Designing an antibody against an anti-sigma factor antagonist

The target is an anti-sigma factor antagonist from Verrucomicrobiota.

Target sequence: MIEIERPIFSLARRREMHHSRLLTNMSLPSPRNVLPLEGQIDLNVSAKVADSLAQLIKEKPARLVVDLSGVNYIDSSGLAVLINGMRDMEDFGGIFILAGVRDEVRPILESARLENFFLIFPSVDEALAAP

Starting antibody Fv, numbered sequentially along each chain: VH: DVQLQESGPSLVKPSQTLSLTCSVTGDSSPYLRWSWIRKFPGNRLEYMGYVINDGYLYYNPSLKSRISITRDTSKNQYYLDLNSVTTEDTATYYCANGFLRYWGQGTLVTVSA VL: DIVLTQSPATLSVTPGNSVSLSCRASQSVNDNLHWYQQKSHESPRLLIKFASTLLSGIPSRFSGSGSGTDFTLSINSVETEDFGMYFCQQRQGNHVTFGGGTKLEIK

Structure prediction before any mutation:
């Protein structure tokens, strides 16, 4: 059985430097939309991932980052969820980013001919910081 | 439901900077990506780059040393600067949004001595 | 560099007849291939996204097919308003390219 824990949302929002005072840094994006995933993304998990993506995409974020740094395997059901997320983001002009693709997953993307289909960054920090 | 309009000079001399403005009116709230595209004589289209509402930028590598795309979100305006132009930059310039669904009418820019 | 080759460069047709326009990619673009129409003195209009999805408001005589490297735009029973240029366009990540176009003209 290839089953993983629920996806864990990671708040990409930086520690509040402003808990007692506000910083006027206008460079921070609007609400960060990072979906951290871990473990193996297979059929049972893909439905939950799709639901989590749908909730994030409903807000129409400028960027949606799927953090794959904790993912060691993804099957065709997981890939389909990512493809559909990219298509949904493209419809309103947002960008869909995969971050932290591990060496165990990269060949899976390559064999499915998806390594150039997605916008891929080495890390979530790079995906969020890109100008 | 959204309208885009390019504006700027129709004639630019070689080595100068080509500067264009895309003005957006109507309901732009569903669309976050604003692109610049140009069409050369002979009907060749070239994607130049984009900006999204949070400031993320992409530039076509062939133009990266010369191109700048910026925005003023308070005016709902998007800007193209192309430095050091040559006659090969003569084209009709378009702005577009979203999935390249809505395009401006285009503005012909001629680069000539 | 993904090159999109459109053929034929010019296609002459009598209104009422059907046509097919070809777009071939130099490497797989999956279904991330889109079709535009541009009439004289107009801006491009998106007809079909993701190879086969017809945009709202586009006449049903237009359809698209294909995946990977070989794509076709079909126009069933061409009308006089259909003459103009047709472009395919691909996107892989941020890599966006257009085909060279097919001119559809009256025979």
């Amino acid at each position: 059985m290839i089953e993983i824990e629920r996806p864990i949302f990671s708040l990409a929002r930086r520690r509040e430097m402003h808990h007692s005072r506000l910083l006027t840094n206008m460079s921070l994006p609007s609400p960060r939309n990072v979906l951290p995933l871990e473990g193996q993304i297979d059929l049972n998990v893909s439905a939950k991932v799709a639901d989590s993506l749908a909730q994030l995409i409903k807000e129409k974020p400028a960027r949606l980052v799927v953090d794959l740094s904790g993912v060691n395997y993804i099957d065709s059901s997981g890939l389909a969820v990512l493809i559909n997320g990219m298509r949904d983001m493209e419809d309103f002009g947002g960008i869909f980013i995969l971050a932290g693709v591990r060496d165990e997953v990269r060949p899976i993307l390559e064999s499915a001919r998806l390594e150039n289909f997605f916008l891929i960054f080495p890390s979530v920090d790079e995906a969020l910081a890109a100008p | 439901d959204v309208q885009l309009q390019e504006s700027g000079p129709s004639l630019v001399k070689p080595s100068q900077t080509l500067s264009l403005t895309c003005s957006v009116t109507g309901d732009s709230s569903p669309y976050l990506r604003w692109s610049w595209i140009r069409k050369f004589p002979g009907n060749r289209l070239e994607y130049m780059g984009y900006v999204i509402n949070d400031g993320y930028l992409y530039y076509n590598p062939s133009l990266k040393s010369r191109i700048s795309i910026t925005r003023d979100t308070s005016k709902n305006q998007y800007y193209l600067d192309l430095n050091s132009v040559t006659t090969e930059d003569t084209a009709t310039y378009y702005c577009a949004n979203g999935f390249l669904r809505y395009w401006g009418q285009g503005t012909l820019v001629t680069v000539s001595a | 560099d993904i090159v999109l080759t459109q053929s034929p460069a010019t296609l002459s047709v009598t209104p009422g007849n059907s046509v097919s326009l070809s777009c071939r990619a130099s490497q797989s673009v999956n279904d991330n291939l889109h079709w535009y129409q541009q009439k004289s003195h107009e801006s491009p209009r998106l007809l079909i996204k993701f190879a086969s999805t017809l945009l709202s408001g586009i006449p049903s005589r237009f359809s698209g097919s294909g995946s990977g490297t070989d794509f076709t735009l079909s126009i069933n029973s061409v009308e006089t308003e259909d003459f103009g240029m047709y472009f395919c366009q691909q996107r892989q990540g941020n890599h966006v390219t257009f085909g060279g176009g097919t001119k559809l003209e009256i025979k």

All structures and binding outcomes here are computed, and none comes from an experiment.

1. The first mutant changes light-chain threonine 53 to tryptophan, in CDR-L2, and computed binding goes down sharply. Thr53 has no steady contact with the target, and with tryptophan in its place the complex can no longer be modelled with confidence. A likely reading is that the large indole ring does not fit here, though there is no reliable structure to confirm it. The starting design remains the current lead.

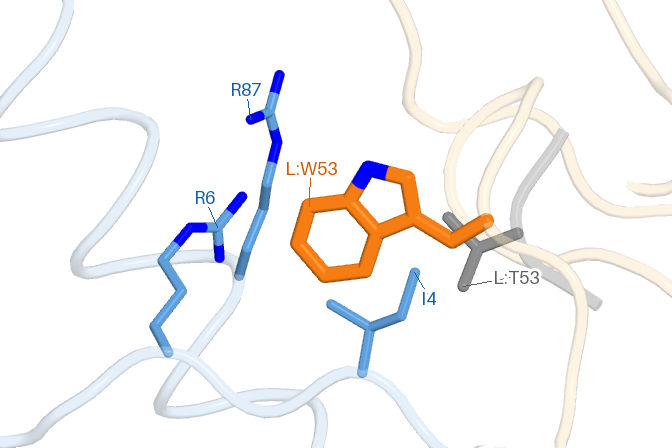
Light-chain threonine 53 to tryptophan near target Ile4, Arg6 and Arg87, with the old side chain in gray, the new one in orange and target residues in blue. Each close-up shows one of several predicted models, with close polar atoms joined by dashes; a bond that most other predictions lack is treated as absent in the text.

2. Swapping light-chain asparagine 32 to lysine, in CDR-L1, leaves predicted binding about the same. The asparagine rests against target Phe117. The longer, positively charged lysine keeps that contact, reaches target Met86, forms a salt bridge with Glu90 and hydrogen-bonds to the Phe117 backbone. Meanwhile, heavy-chain Leu32 loses touch with target Ala62, and light-chain Asn30 loses its hydrogen bond to the backbone of target Arg113. The gains and losses may cancel, and the swap is not kept.

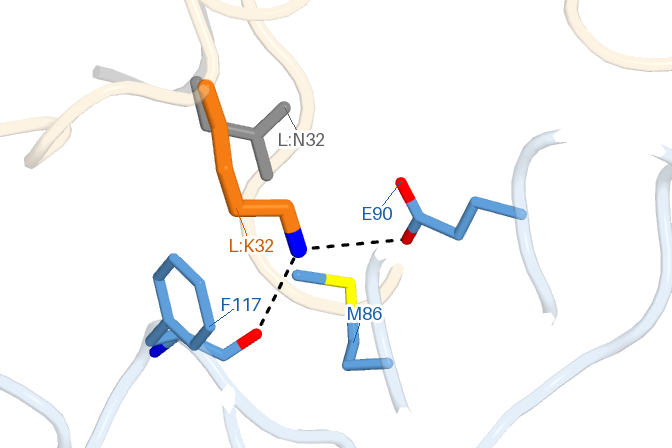
Light-chain asparagine 32 to lysine, with target Met86, Glu90 and Phe117.

3. Heavy-chain isoleucine 52 to valine, in CDR-H2, gives a better predicted binder. The isoleucine lies against target Ala62 and Ile95, while valine, one carbon smaller, touches only Ile95. The hydrogen bond from light-chain Asn30 to the target Arg113 backbone also disappears. Lost contacts do not explain a gain, but the smaller side chain may sit more comfortably against the target's strand while staying hydrophobic. This mutant becomes the current lead.

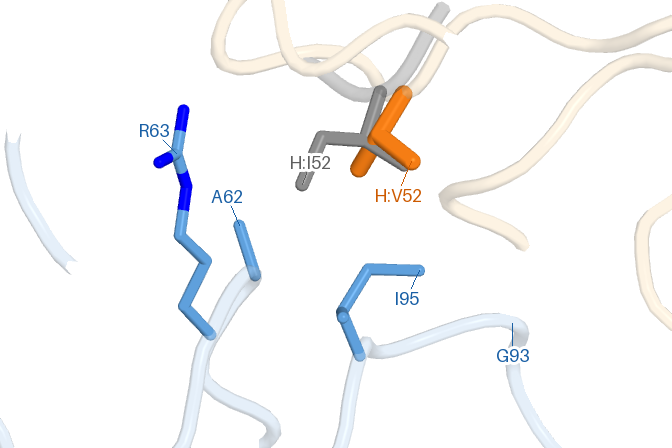
Heavy-chain isoleucine 52 to valine, with target Ala62, Arg63, Gly93 and Ile95.

4. Changing heavy-chain arginine 33 to leucine, in CDR-H1, is expected to hurt badly. The arginine forms a salt bridge with target Glu90, lies against Gly93 and hydrogen-bonds to the backbone of Gly93 and Gly94, in the loop just past a helix. Leucine has neither the charge nor the hydrogen-bond donors for this job, and the mutant yields no trustworthy model of the complex. The arginine's polar contacts probably help anchor the antibody, so it stays.

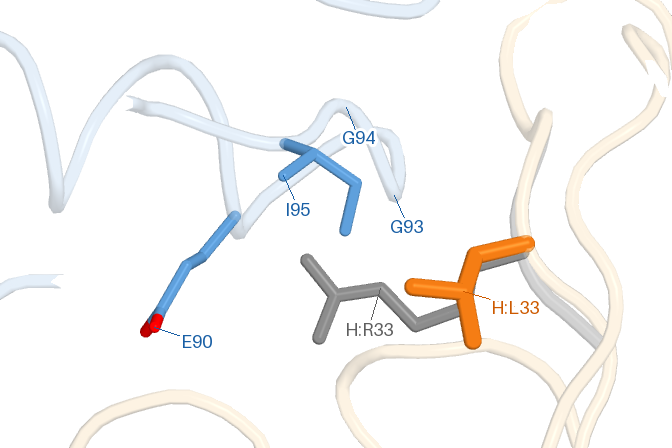
Heavy-chain arginine 33 to leucine, with target Glu90, Gly93, Gly94 and Ile95.

5. For heavy-chain phenylalanine 99 to asparagine, in CDR-H3, the predicted effect is positive. The phenylalanine presses against target Glu90, whereas the asparagine only grazes Glu90 and its helix neighbour Asp91. Carboxylates favor water or polar partners, so taking a bulky, greasy ring away from them may be what helps. The gain comes even though heavy-chain Arg33 loses its salt bridge to Glu90, which suggests that its backbone hydrogen bonds are the more important part of its role. Asn99 joins Val52 in the current lead.

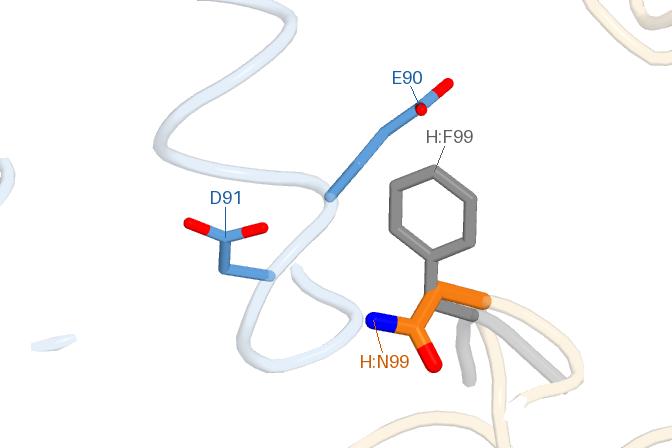
Heavy-chain phenylalanine 99 to asparagine, with target Glu90 and Asp91.

6. At the same position, heavy-chain asparagine 99 to tyrosine makes a much poorer predicted binder. Where asparagine hardly meets target Glu90 and Asp91, tyrosine packs against both, and light-chain Asn94 loses its contact with target Leu119. Phenylalanine and tyrosine have now both fared worse than asparagine. The inference is that an aromatic ring crowds this acidic patch, and that a hydroxyl group does not make up for it. Asn99 is retained.

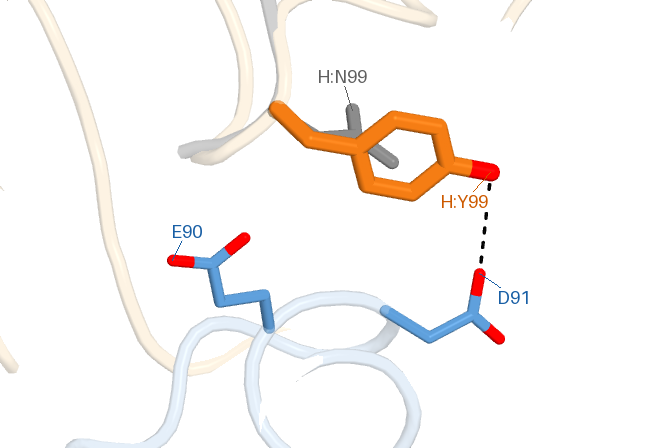
Heavy-chain asparagine 99 to tyrosine, with target Glu90 and Asp91.

7. With heavy-chain proline 30 to lysine, in CDR-H1, computed binding goes up. Both residues make only glancing contact with target Lys60 and Phe92, so the new side chain offers no direct explanation. The visible change is next door, where heavy-chain Tyr31 regains the packing against target Phe92 that it had in the starting design. Proline restricts the backbone, and replacing it may let the loop settle against the end of the target's helix. The current lead now carries Lys30 as well.

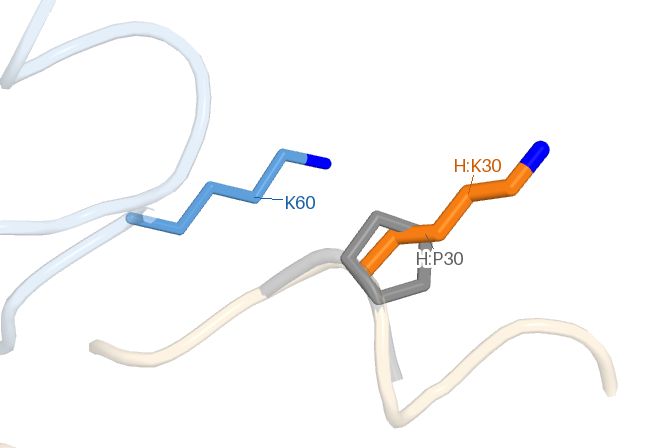
Heavy-chain proline 30 to lysine, with target Lys60.

8. Heavy-chain leucine 32 to isoleucine, also in CDR-H1, has no clear effect on computed binding. Leucine sits against target Ala62 and Phe92, and its backbone hydrogen-bonds to that of Phe92. Isoleucine preserves all of this and also touches target Gly93 and Gly94. The two are hydrophobic and equal in size, and either seems to fill the spot adequately. The current lead keeps its leucine.

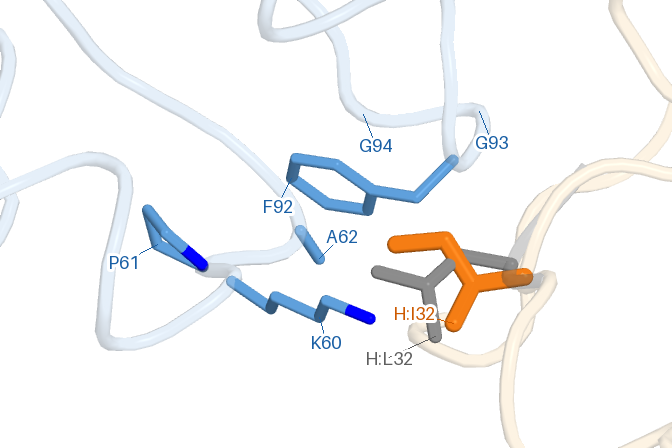
Heavy-chain leucine 32 to isoleucine, with target Lys60, Pro61, Ala62, Phe92, Gly93 and Gly94.

9. The mutant with light-chain asparagine 32 to valine is expected to bind about as well as the current lead. Valine leans on target Phe117 just as asparagine does, so that contact apparently does not need a polar amide. Nearby, light-chain Asn30 recovers its hydrogen bond to the target Arg113 backbone, while light-chain Gln92 loses contact with Phe117. With no net predicted gain, the swap is dropped.

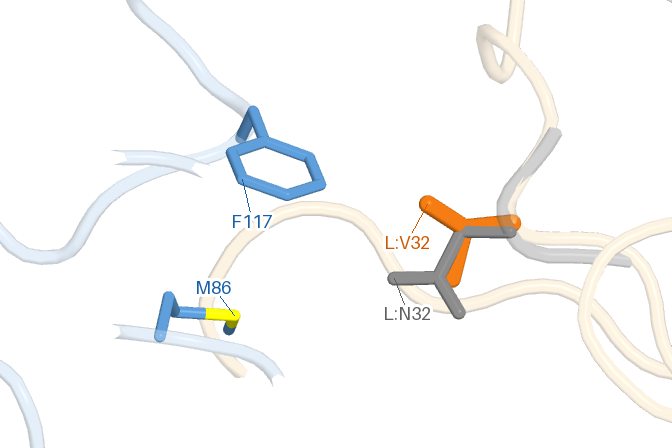
Light-chain asparagine 32 to valine, with target Met86 and Phe117.

10. Heavy-chain tyrosine 56 to histidine, in CDR-H2, is expected to be a far weaker binder. The tyrosine packs against target Arg63 and Ile95 on the strands, and against Ala130 and Pro131 at the end of the chain. Histidine loses Ala130 and forms a hydrogen bond to the Pro131 backbone, while neighbouring heavy-chain Leu57 loses its own backbone bond to Pro131. A new contact between light-chain Ser28 and target Arg113 does not compensate. The smaller, more polar ring is probably a poor match for this largely hydrophobic surface, and Tyr56 stays.

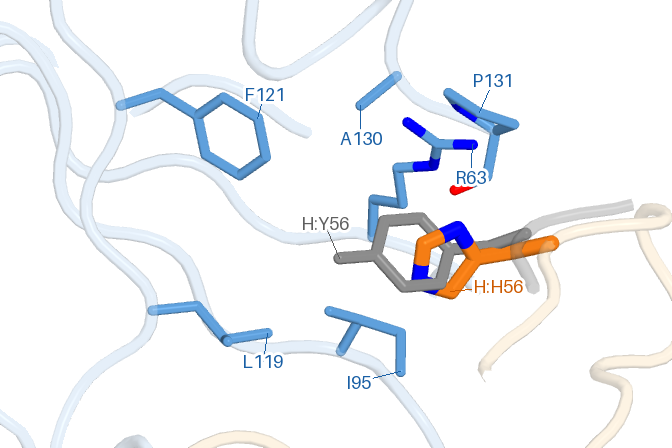
Heavy-chain tyrosine 56 to histidine, with target Arg63, Ile95, Leu119, Phe121, Ala130 and Pro131.

11. Predicted binding holds about level after light-chain aspartate 31 to glutamate, in CDR-L1. The aspartate forms a salt bridge with Arg87 on the target's helix. Glutamate has the same charge on a longer arm, yet it only brushes Arg87. Since losing the bridge makes little difference, it may contribute only modestly, as is common for charge pairs exposed to water. The current lead is unchanged.

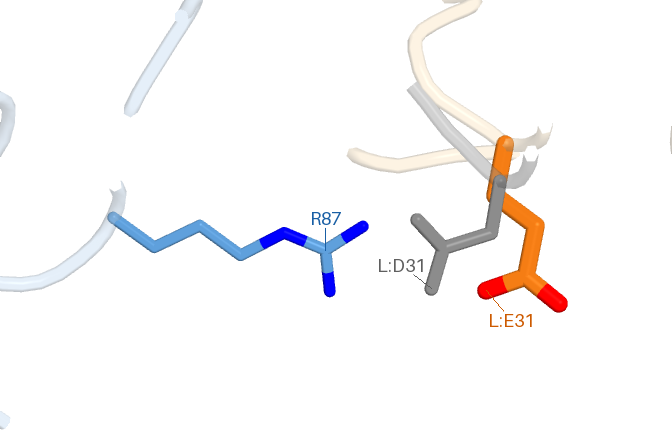
Light-chain aspartate 31 to glutamate, with target Arg87.

12. For heavy-chain tyrosine 56 to phenylalanine, the predicted effect is neutral. Phenylalanine keeps the tyrosine's packing against target Arg63, Ile95, Ala130 and Pro131, and adds contact with Phe121. Set beside the histidine mutant, this suggests that the six-membered hydrophobic ring does the work and the hydroxyl is dispensable. Tyrosine remains in the current lead.

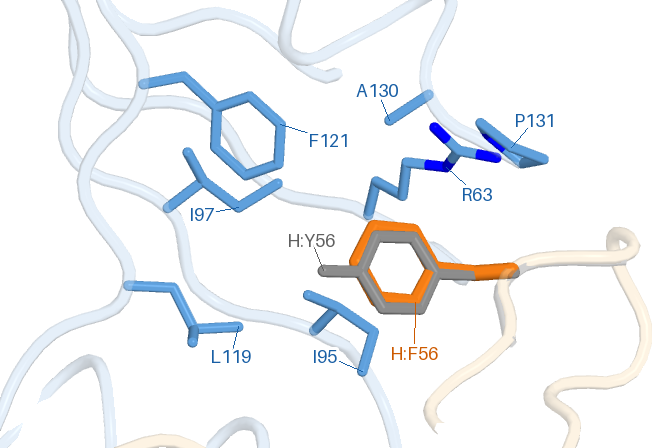
Heavy-chain tyrosine 56 to phenylalanine, with target Arg63, Ile95, Ile97, Leu119, Phe121, Ala130 and Pro131.

13. Light-chain glycine 93 to arginine, in CDR-L3, is expected to hurt. The glycine makes backbone-to-backbone hydrogen bonds with Asn116 and Phe117 in a target loop. Arginine spreads over target Asn116, Phe117, Phe118 and Leu119 and adds a hydrogen bond to Asn116, but only the Asn116 part of the backbone pairing survives. Glycine's small size and flexibility probably allow a close approach that is worth more than the extra side-chain contact. The swap is not carried forward.

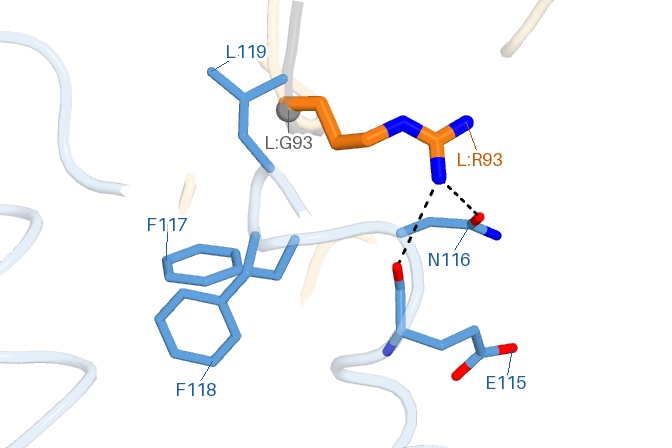
Light-chain glycine 93 to arginine, with target Glu115, Asn116, Phe117, Phe118 and Leu119.

14. With light-chain asparagine 32 to isoleucine, computed binding goes down steeply. Both side chains touch target Phe117, and the contacts do not explain the drop. Size alone cannot be the reason, since the longer lysine is tolerated, and neither can branching near the backbone, since valine is too. The two together might make an awkward fit, but that is a guess. Asn32 stays.

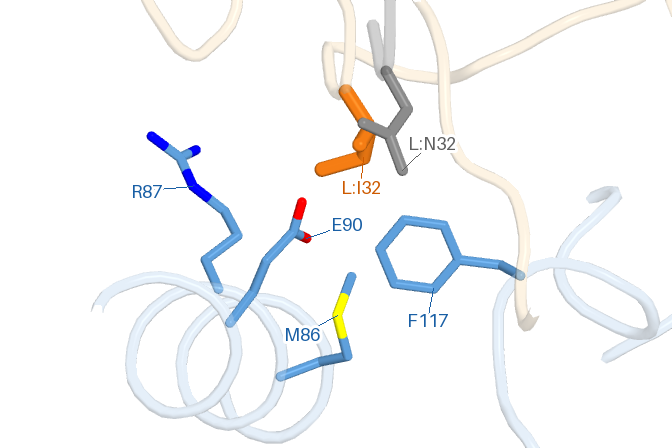
Light-chain asparagine 32 to isoleucine, with target Met86, Arg87, Glu90 and Phe117.

The best design overall is the lead from mutant 7, with three heavy-chain swaps: isoleucine 52 to valine, phenylalanine 99 to asparagine and proline 30 to lysine. It is a far better predicted binder than the starting design, and its interface is modelled with confidence.

Final sequences: VH: DVQLQESGPSLVKPSQTLSLTCSVTGDSSKYLRWSWIRKFPGNRLEYMGYVVNDGYLYYNPSLKSRISITRDTSKNQYYLDLNSVTTEDTATYYCANGNLRYWGQGTLVTVSA VL: DIVLTQSPATLSVTPGNSVSLSCRASQSVNDNLHWYQQKSHESPRLLIKFASTLLSGIPSRFSGSGSGTDFTLSINSVETEDFGMYFCQQRQGNHVTFGGGTKLEIK

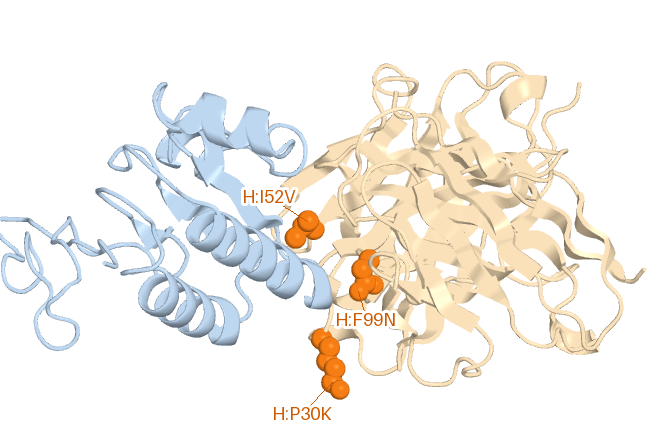
The whole final complex, with the target in pale blue, the antibody in pale orange and the side chains that differ from the start as orange spheres.

So what does this target want from a binder? Around target Phe92, Gly93 and Gly94, the predictions favor arginine at heavy-chain 33 to hydrogen-bond with the backbone, leucine or isoleucine at heavy-chain 32, and Tyr31 packed against Phe92, with lysine preferred to proline just before it. Over target Ile95 and the end of the chain, they favor a compact valine at heavy-chain 52 and tyrosine or phenylalanine at heavy-chain 56. Beside the acidic target residues Glu90 and Asp91, they favor a small polar residue such as asparagine at heavy-chain 99. Along target Asn116 and Phe117, they favor glycine at light-chain 93 for backbone pairing, while light-chain 32 accepts asparagine, valine or lysine.

The predictions argue against aromatic rings at heavy-chain 99, leucine at heavy-chain 33 and histidine at heavy-chain 56, and against tryptophan at light-chain 53, arginine at light-chain 93 and isoleucine at light-chain 32. On this surface they favor intact backbone hydrogen bonds and uncrowded packing over simply adding contacts.